Side-chain swaps in an antibody Fv against a HicA family toxin

A lone tryptophan sits in the acidic C-terminal tail of this target, a bacterial HicA family toxin from a type II toxin-antitoxin system. The site takes in that tail, two helices and a small patch of strand. All structures and binding effects here come from computational prediction, and none was measured in a lab.

Target: MRIRNLIAQLEDAGFVLVRTRGDHRIYEYRDATDHHLIAEVTIAGHDPDNAPPYLIREVRDAIEAAGGTWED

Starting Fv: VH: EVQLVQSGAEVKKPGESLKISCKGSGYTYDFYLIAWVRQMPGKGLEWMGMIVMKSLFTRYSPSFQGQVTISADKSITTAYLQWSSLKASDTAMYYCARFRRRDPPERIYWGQGTLVTVSS VL: DIVMTQTPLSSPVTLGQPASISCRSSQSVVSRLGNNRLSWLQQRPGQPPRLLIYKASNRASGVPDRFSGSGAGTDFTLKISRVEAEDVGVYYCMQIRKKPYTFGGGTKVEIK

A model of the two together, with the target as the first chain:
């Protein structure tokens, strides 16, 4: 699974890119009502790269914590 | 197959409170999301809202926001649907449905339903 | 919200004959990964709903092969190739593309 696919899934789940630092992109999901942080994940690497297994698990966990849909 | 077991049928009067439950059975905490669905007599299915079991984050359909409370007790794998003041229009069958972490999210598993009757 | 429109509302069918149910969404239910986030549910009389089809065309475990789903984007079809007595009930499409998840109004399949 490529990093671009992880980003597409985060965006489909309503995560927002809030900061970029080098090749690290920080995505957040916040409550629509009171804006408190519900889930956060940092994506290291570039869109065409293959995602390491640990990052795939972290993104899936974040999407599920936000009540989003994960796609294999 | 992991089953969802809902609390028994309820007969209530308008203005009364009610809390109904949906308990997951089995040995795993692979439920990540429990949803509540209303079916009014002779009508179709309506998605009311959901709770993420890990974080307890809730989200409601706009037509149910402020009308009910969805909560959970993670330690006993149980989700709840609660009214502070029932109306006759709350008479319906209420289903819980769950999404398993290890299945495709479209694979929805349903509880047996809880009939709530509110008569004036 | 994504509005799901089913047709017909009622489908009386002679035993052994086919039934076809249409579902149309007000917006695309295709994810950014290209998956159709569309399910079909069966509700037999007096029973809870059960999953028949997921991702528009995949049969759930234990669902007979006389049930098939097709379509993409906004237009979807559920077909029963040869209706049996046990197929009586109400059929719903459901989208899980965007919250709130929404159902079609239902199609009652009955034997005439």
């Amino acid at each position: 699974m490529r990093i671009r696919n992880l980003i597409a899934q985060l965006e489909d789940a309503g995560f927002v890119l809030v900061r970029t630092r080098g090749d690290h992109r920080i995505y957040e999901y916040r409550d629509a009502t009171d804006h408190h942080l519900i889930a956060e994940v940092t994506i290291a690497g570039h869109d065409p790269d293959n995602a390491p297994p640990y990052l795939i698990r972290e993104v899936r966990d974040a999407i599920e914590a936000a009540g989003g849909t994960w796609e294999d | 197959e992991v089953q969802l077991v809902q609390s028994g049928a309820e007969v209530k009067k308008p203005g009364e409170s009610l809390k109904i439950s949906c308990k997951g059975s089995g040995y795993t905490y692979d439920f990540y999301l429990i949803a509540w669905v209303r079916q009014m007599p002779g009508k179709g299915l309506e998605w009311m809202g959901m709770i993420v079991m890990k974080s307890l984050f809730t989200r409601y359909s706009p037509s149910f926001q402020g009308q009910v409370t969805i909560s959970a007790d993670k330690s006993i794998t149980t989700a709840y649907l609660q009214w502070s003041s029932l109306k006759a229009s709350d008479t319906a069958m209420y289903y819980c449905a769950r999404f398993r972490r290890r299945d495709p999210p479209e694979r929805i598993y349903w509880g047996q339903g809880t009939l709530v009757t509110v008569s004036s | 919200d994504i509005v799901m429109t089913q047709t017909p509302l009622s489908s009386p069918v002679t035993l052994g004959q086919p039934a076809s149910i249409s579902c149309r969404s007000s917006q695309s239910v295709v994810s950014r990964l290209g998956n159709n986030r569309l399910s079909w549910l069966q509700q037999r009389p007096g029973q809870p709903p059960r999953l028949l089809i997921y991702k528009a065309s995949n049969r759930a475990s234990g669902v007979p092969d006389r049930f098939s789903g097709s379509g993409a984007g906004t237009d979807f079809t559920l077909k029963i190739s040869r209706v049996e007595a046990e197929d009586v009930g109400v059929y719903y499409c459901m989208q899980i593309r965007k919250k709130p998840y929404t159902f079609g109004g239902g199609t009652k399949v009955e034997i005439k």

HC and LC mark the binder's heavy and light chains, each numbered sequentially, and residues without a chain label belong to the target. Every variant is made from, and compared with, the best design so far, the incumbent.

The HC Y32L + LC S31R form is predicted to grip the target less tightly. In the incumbent, HC Y32 in CDR-H1 rests against E64, and LC S31 in CDR-L1 hydrogen-bonds to E71. The variant has no reliable placement, and neither swap can be blamed separately.

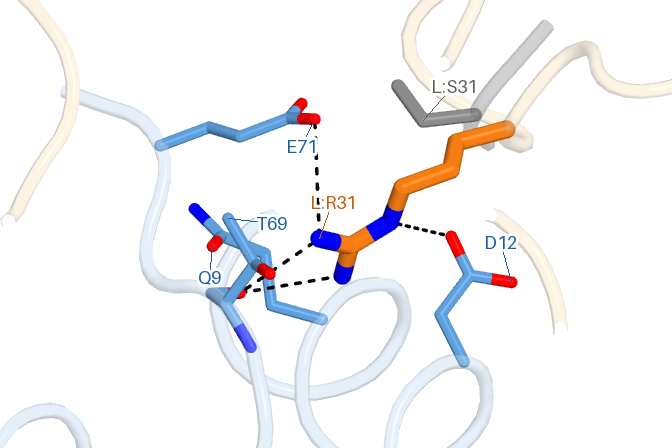
LC S31R near target D12 and E71, with the old side chain gray, the new one orange and target residues blue. Each close-up shows one of several predicted models, with close polar atoms joined by dashes; the description keeps to bonds found in a majority of the models.

LC L33Y is expected to leave the binder far less able to bind. This CDR-L1 leucine lies against N5, Q9 and E71, between the first helix and the tail. Tyrosine may be too bulky there, though there is no trustworthy pose to confirm it.

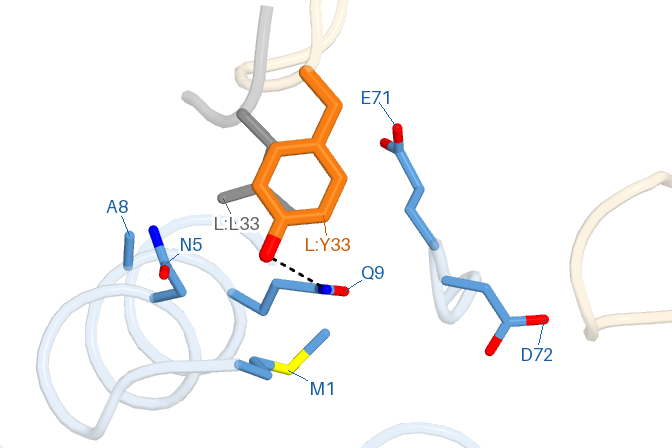
LC L33Y among target N5, A8, Q9 and E71.

With HC F57P + LC S31Y + LC L33K, the predicted hold loosens greatly. The swaps remove the CDR-H2 ring that covers Y29, I38 and A66, along with the serine and leucine facing E71. The new pose is uncertain, but lost nonpolar packing is a plausible cause, and proline may also distort the backbone.

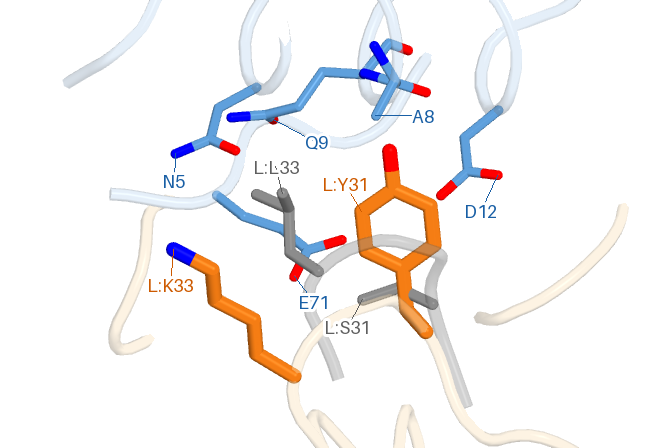
LC S31Y + LC L33K laid onto the earlier pose, near target N5, Q9 and E71.

If the binder takes LC S31H + LC L33N, its complex is predicted to form far less readily. Again no convincing pose emerges. Histidine is larger than the serine that bonds to E71, and asparagine is probably a poor substitute for leucine's nonpolar surface against N5 and Q9.

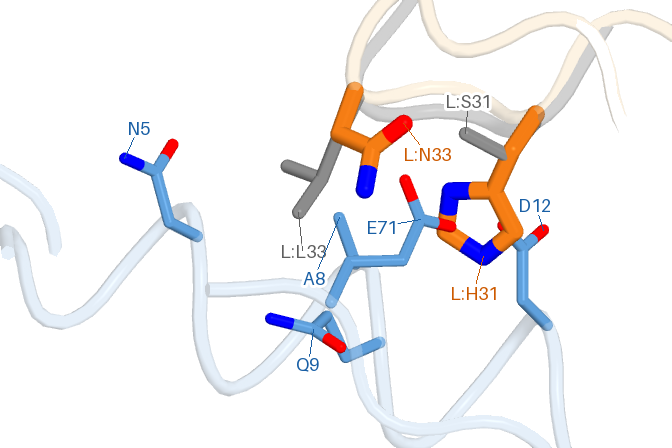
LC S31H + LC L33N laid onto the earlier pose, beside target N5, Q9 and E71.

The HC V52T + HC F57L + LC Y101F form has a much weaker modelled grip. Beforehand, HC V52 touches A65, HC F57 covers the Y29 patch, and LC Y101 in CDR-L3 hydrogen-bonds to T69. Added polarity, a lost ring or a lost hydroxyl could each matter, and the variant cannot be placed with confidence.

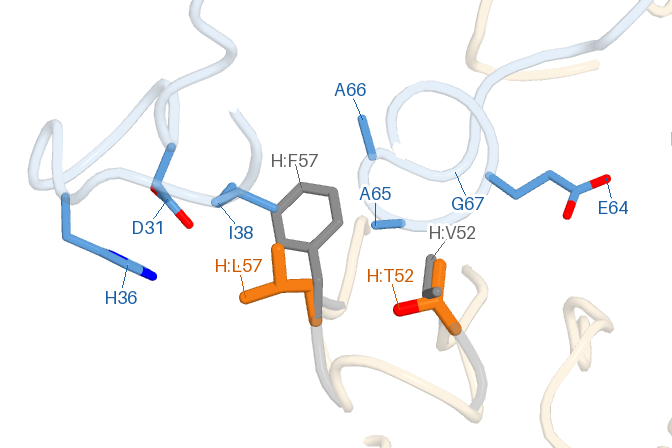
HC V52T + HC F57L laid onto the earlier pose, by target I38, A65 and A66.

HC R102D + LC R32Y + LC I96S is computed to leave the binder far less able to bind. Of the replaced residues, only LC R32 has steady contacts, lying along A8 and salt-bridging E11 and D12. That swap is one suspect, although extra negative charge in CDR-H3 could also hurt at an acidic site. The pose is unresolved.

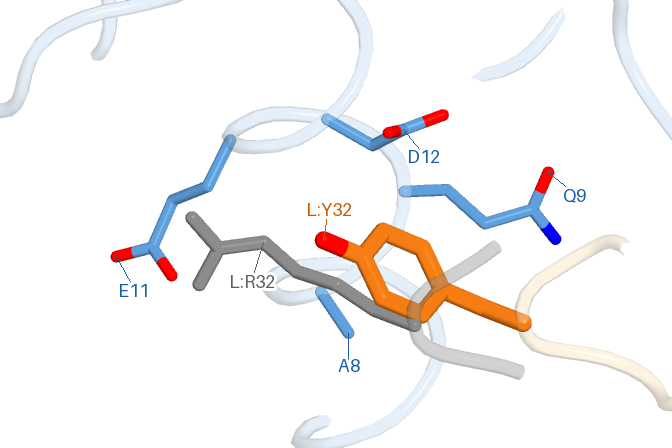
LC R32Y beside target A8, E11 and D12.

With HC L33T + LC R32V + LC R97N, the predicted hold stays about the same. HC T33 gives up the contact with G67, and both LC arginines' salt bridges go, while LC V32 sits against A8, Q9 and D12. The pose shifts, bringing HC F31 onto D61 and HC R102 onto R60, which may compensate. The start remains the incumbent.

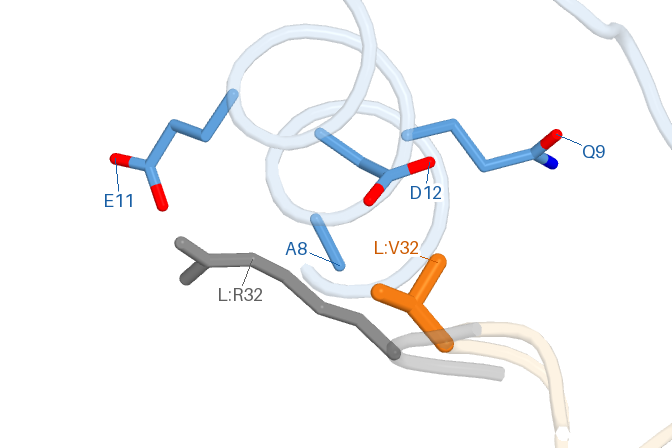
LC R32V beside target A8, Q9 and D12.

After HC P105G, the complex is expected to form about as readily, and the swap is not kept. This CDR-H3 position loses its contact with T69, while HC F31 meets E64 and HC R102 meets R60. The proline's contact appears dispensable.

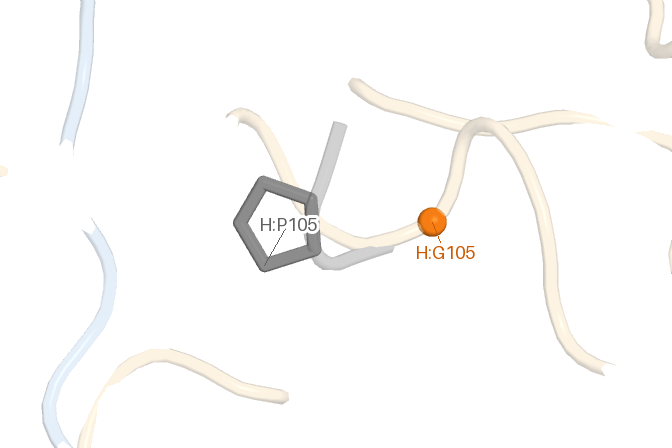
HC P105G, with the old binder laid onto the new pose and no target residue near enough to draw.

The HC R101L form is predicted to grip far more tightly and becomes the incumbent. The CDR-H3 arginine salt-bridges D61 and E64 but also sits near the positive R60. Leucine instead nestles against E64 and G67, and its backbone hydrogen-bonds to that of the tail tryptophan, W70. Elsewhere, HC K54 gains a salt bridge to D61. A nonpolar side chain probably lets the loop settle against the tail while avoiding repulsion from R60.

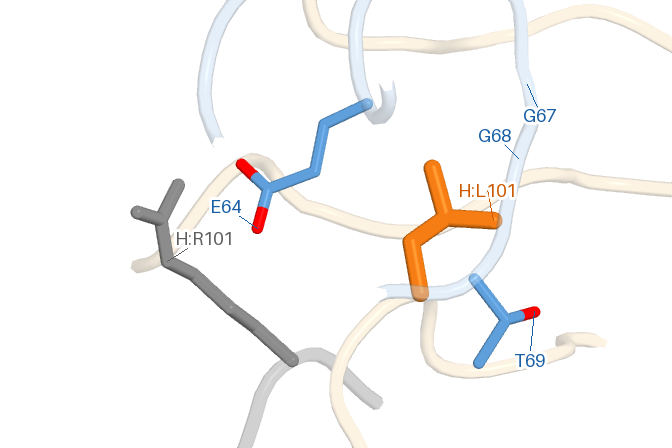
HC R101L near target E64, G67 and G68, with the old binder laid onto the new pose.

HC S55N + HC R100E is expected to leave the binder better able to bind, so both swaps carry forward. HC N55 in CDR-H2 keeps serine's hydrogen bond to the A65 backbone, and HC E100 in CDR-H3 drops a glancing contact with T69. LC R32 gains packing against E11, but HC V52's contacts and the HC K54 bridge disappear. The contacts do not explain the gain.

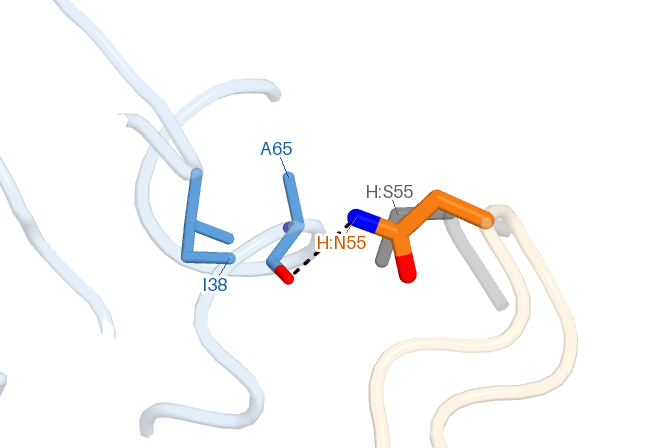
HC S55N beside target I38 and A65.

With HC F31R + LC R37D, the modelled hold loosens. Like the phenylalanine, HC R31 lies against E64, and it adds salt bridges to D61 and E64 while approaching R60. In CDR-L1, a salt bridge to E71 gives way to two acids side by side. Either like-charge pairing could outweigh the new bridges.

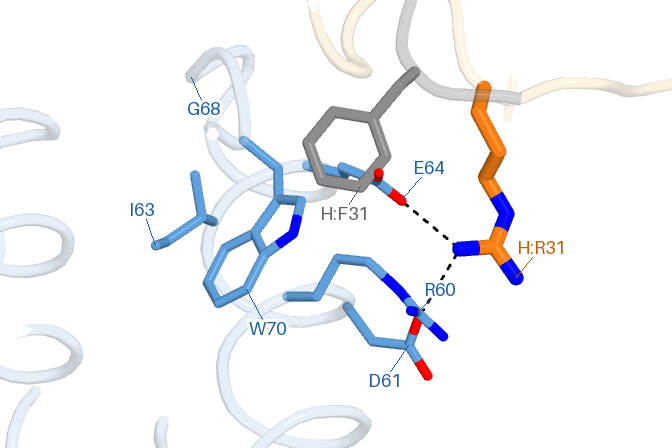
HC F31R near target R60, D61 and E64.

If the binder takes HC D30N, the complex is predicted to form about as readily. The CDR-H1 aspartate has no steady contact and asparagine only grazes E64, so this charge seems to matter little. The incumbent stands.

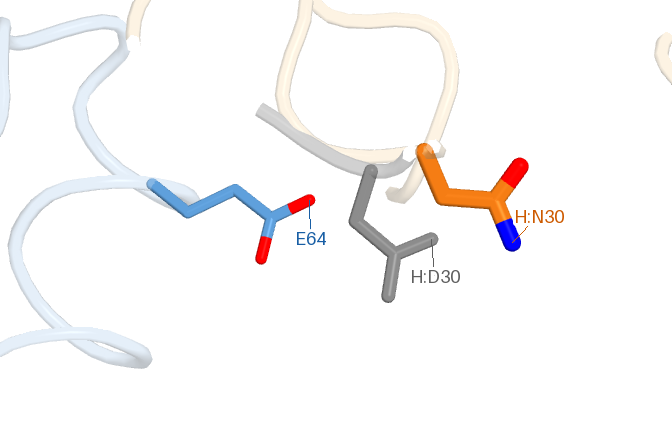
HC D30N near target E64.

The HC F31S + HC E106L + LC S31T form is computed to grip more tightly and takes over as incumbent. HC S31 hydrogen-bonds to E64 where the ring had leaned on it. LC T31 loses the bond to E71, and HC position 106 has no steady contact before or after. HC R102 gains packing against E64, as does LC R37 against E71. The smaller serine may make room around E64, but the three swaps share the credit.

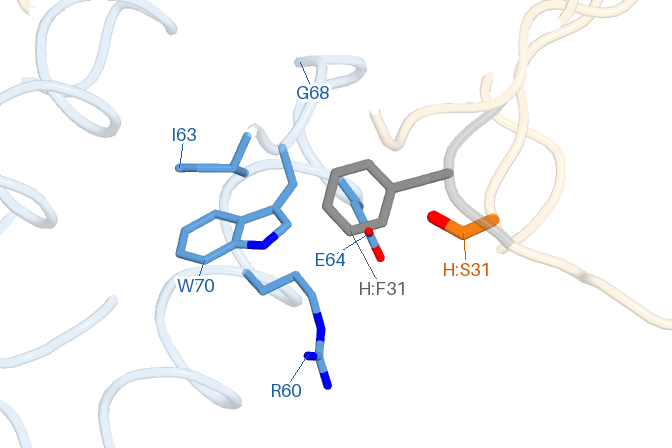
HC F31S near target R60, E64 and W70.

HC L101Y + LC R32H + LC Y101T is predicted to leave the binder less able to bind. HC Y101 still covers E64, G67 and G68 but loses the backbone bond to W70. LC H32 hydrogen-bonds to D12 without arginine's bridge to E11, and LC T101 sheds faint contacts with G67 and T69. The HC ring may push CDR-H3 off the tail, though that swap is not isolated.

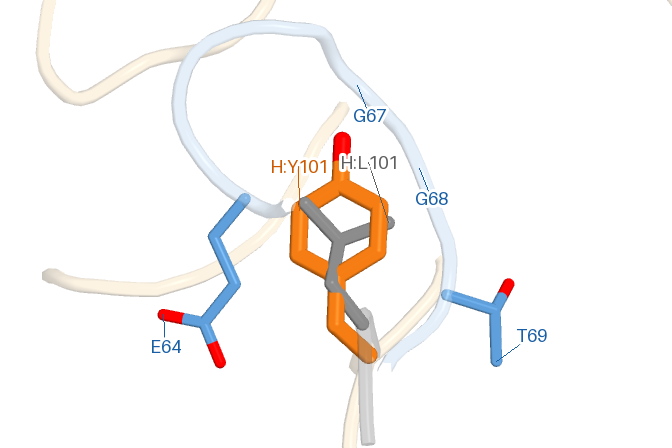
HC L101Y beside target E64, G67 and G68.

With HC L101K, the hold is expected to loosen. Lysine keeps the W70 backbone bond and hydrogen-bonds to T69, but leaves E64 and G67. This suggests that leucine's nonpolar packing counts in addition to the backbone pairing.

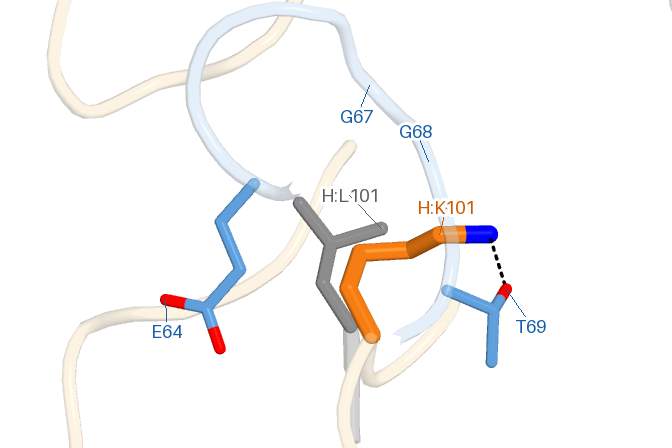
HC L101K beside target E64, G68 and T69.

After HC L101M, the modelled complex forms about as readily. Methionine loses the G68 contact but retains E64, G67 and the W70 backbone bond, as befits a nonpolar side chain of similar size. Leucine stays.

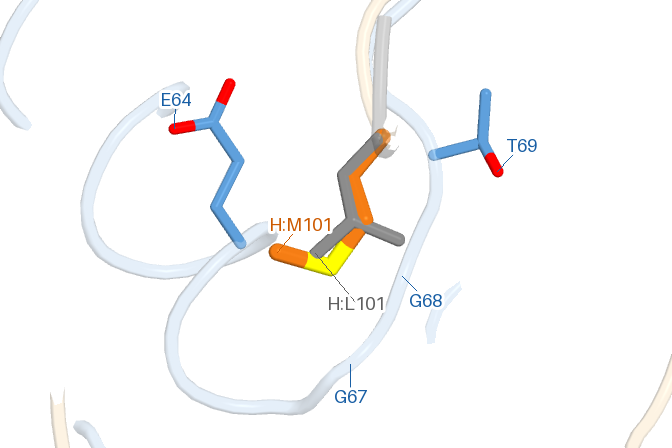
HC L101M beside target E64, G67 and G68.

The best design overall carries HC F31S + HC S55N + HC R100E + HC R101L + HC E106L + LC S31T. It is predicted to bind far better than the start, with a confidently modelled interface.

Final Fv: VH: EVQLVQSGAEVKKPGESLKISCKGSGYTYDSYLIAWVRQMPGKGLEWMGMIVMKNLFTRYSPSFQGQVTISADKSITTAYLQWSSLKASDTAMYYCARFELRDPPLRIYWGQGTLVTVSS VL: DIVMTQTPLSSPVTLGQPASISCRSSQSVVTRLGNNRLSWLQQRPGQPPRLLIYKASNRASGVPDRFSGSGAGTDFTLKISRVEAEDVGVYYCMQIRKKPYTFGGGTKVEIK

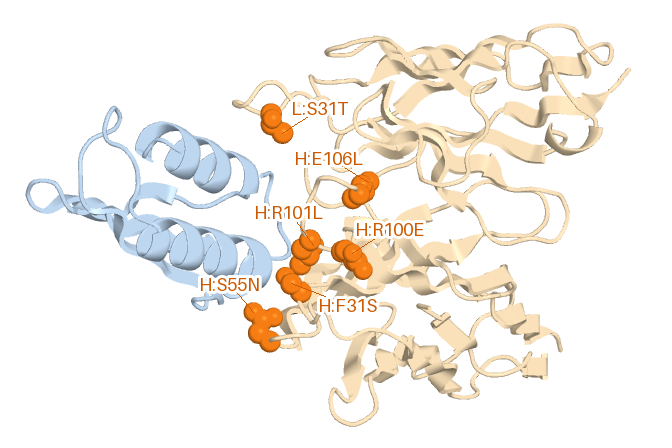
The whole final complex, with the target pale blue, the binder pale orange and side chains that differ from the start as orange spheres.

The predictions favor a medium-sized nonpolar side chain, leucine or methionine, at HC position 101, lying against E64 and G67 while the backbones of HC L101 and HC D103 pair with the tail at W70 and D72. Around it, the best model uses the small polar HC S31 and HC N55 to bond to E64 and A65, the aromatic HC F57 over Y29, I38 and A66, and HC R59 bonded to Y29. On the light chain, it keeps the nonpolar LC L33 against N5 and Q9, with LC N35 and the positive LC R37 at E71. LC R32 and LC R97 meet E11 and D12, although their salt bridges look replaceable.

The predictions disfavor a positive side chain at HC position 101 and tyrosine at LC position 33. Less certainly, since these swaps come in groups, they also argue against a polar residue at LC position 33, an acid at LC position 37, tyrosine at HC position 101 and removing the HC F57 ring. Acidic as this site is, close packing and backbone pairing appear to matter more than extra salt bridges.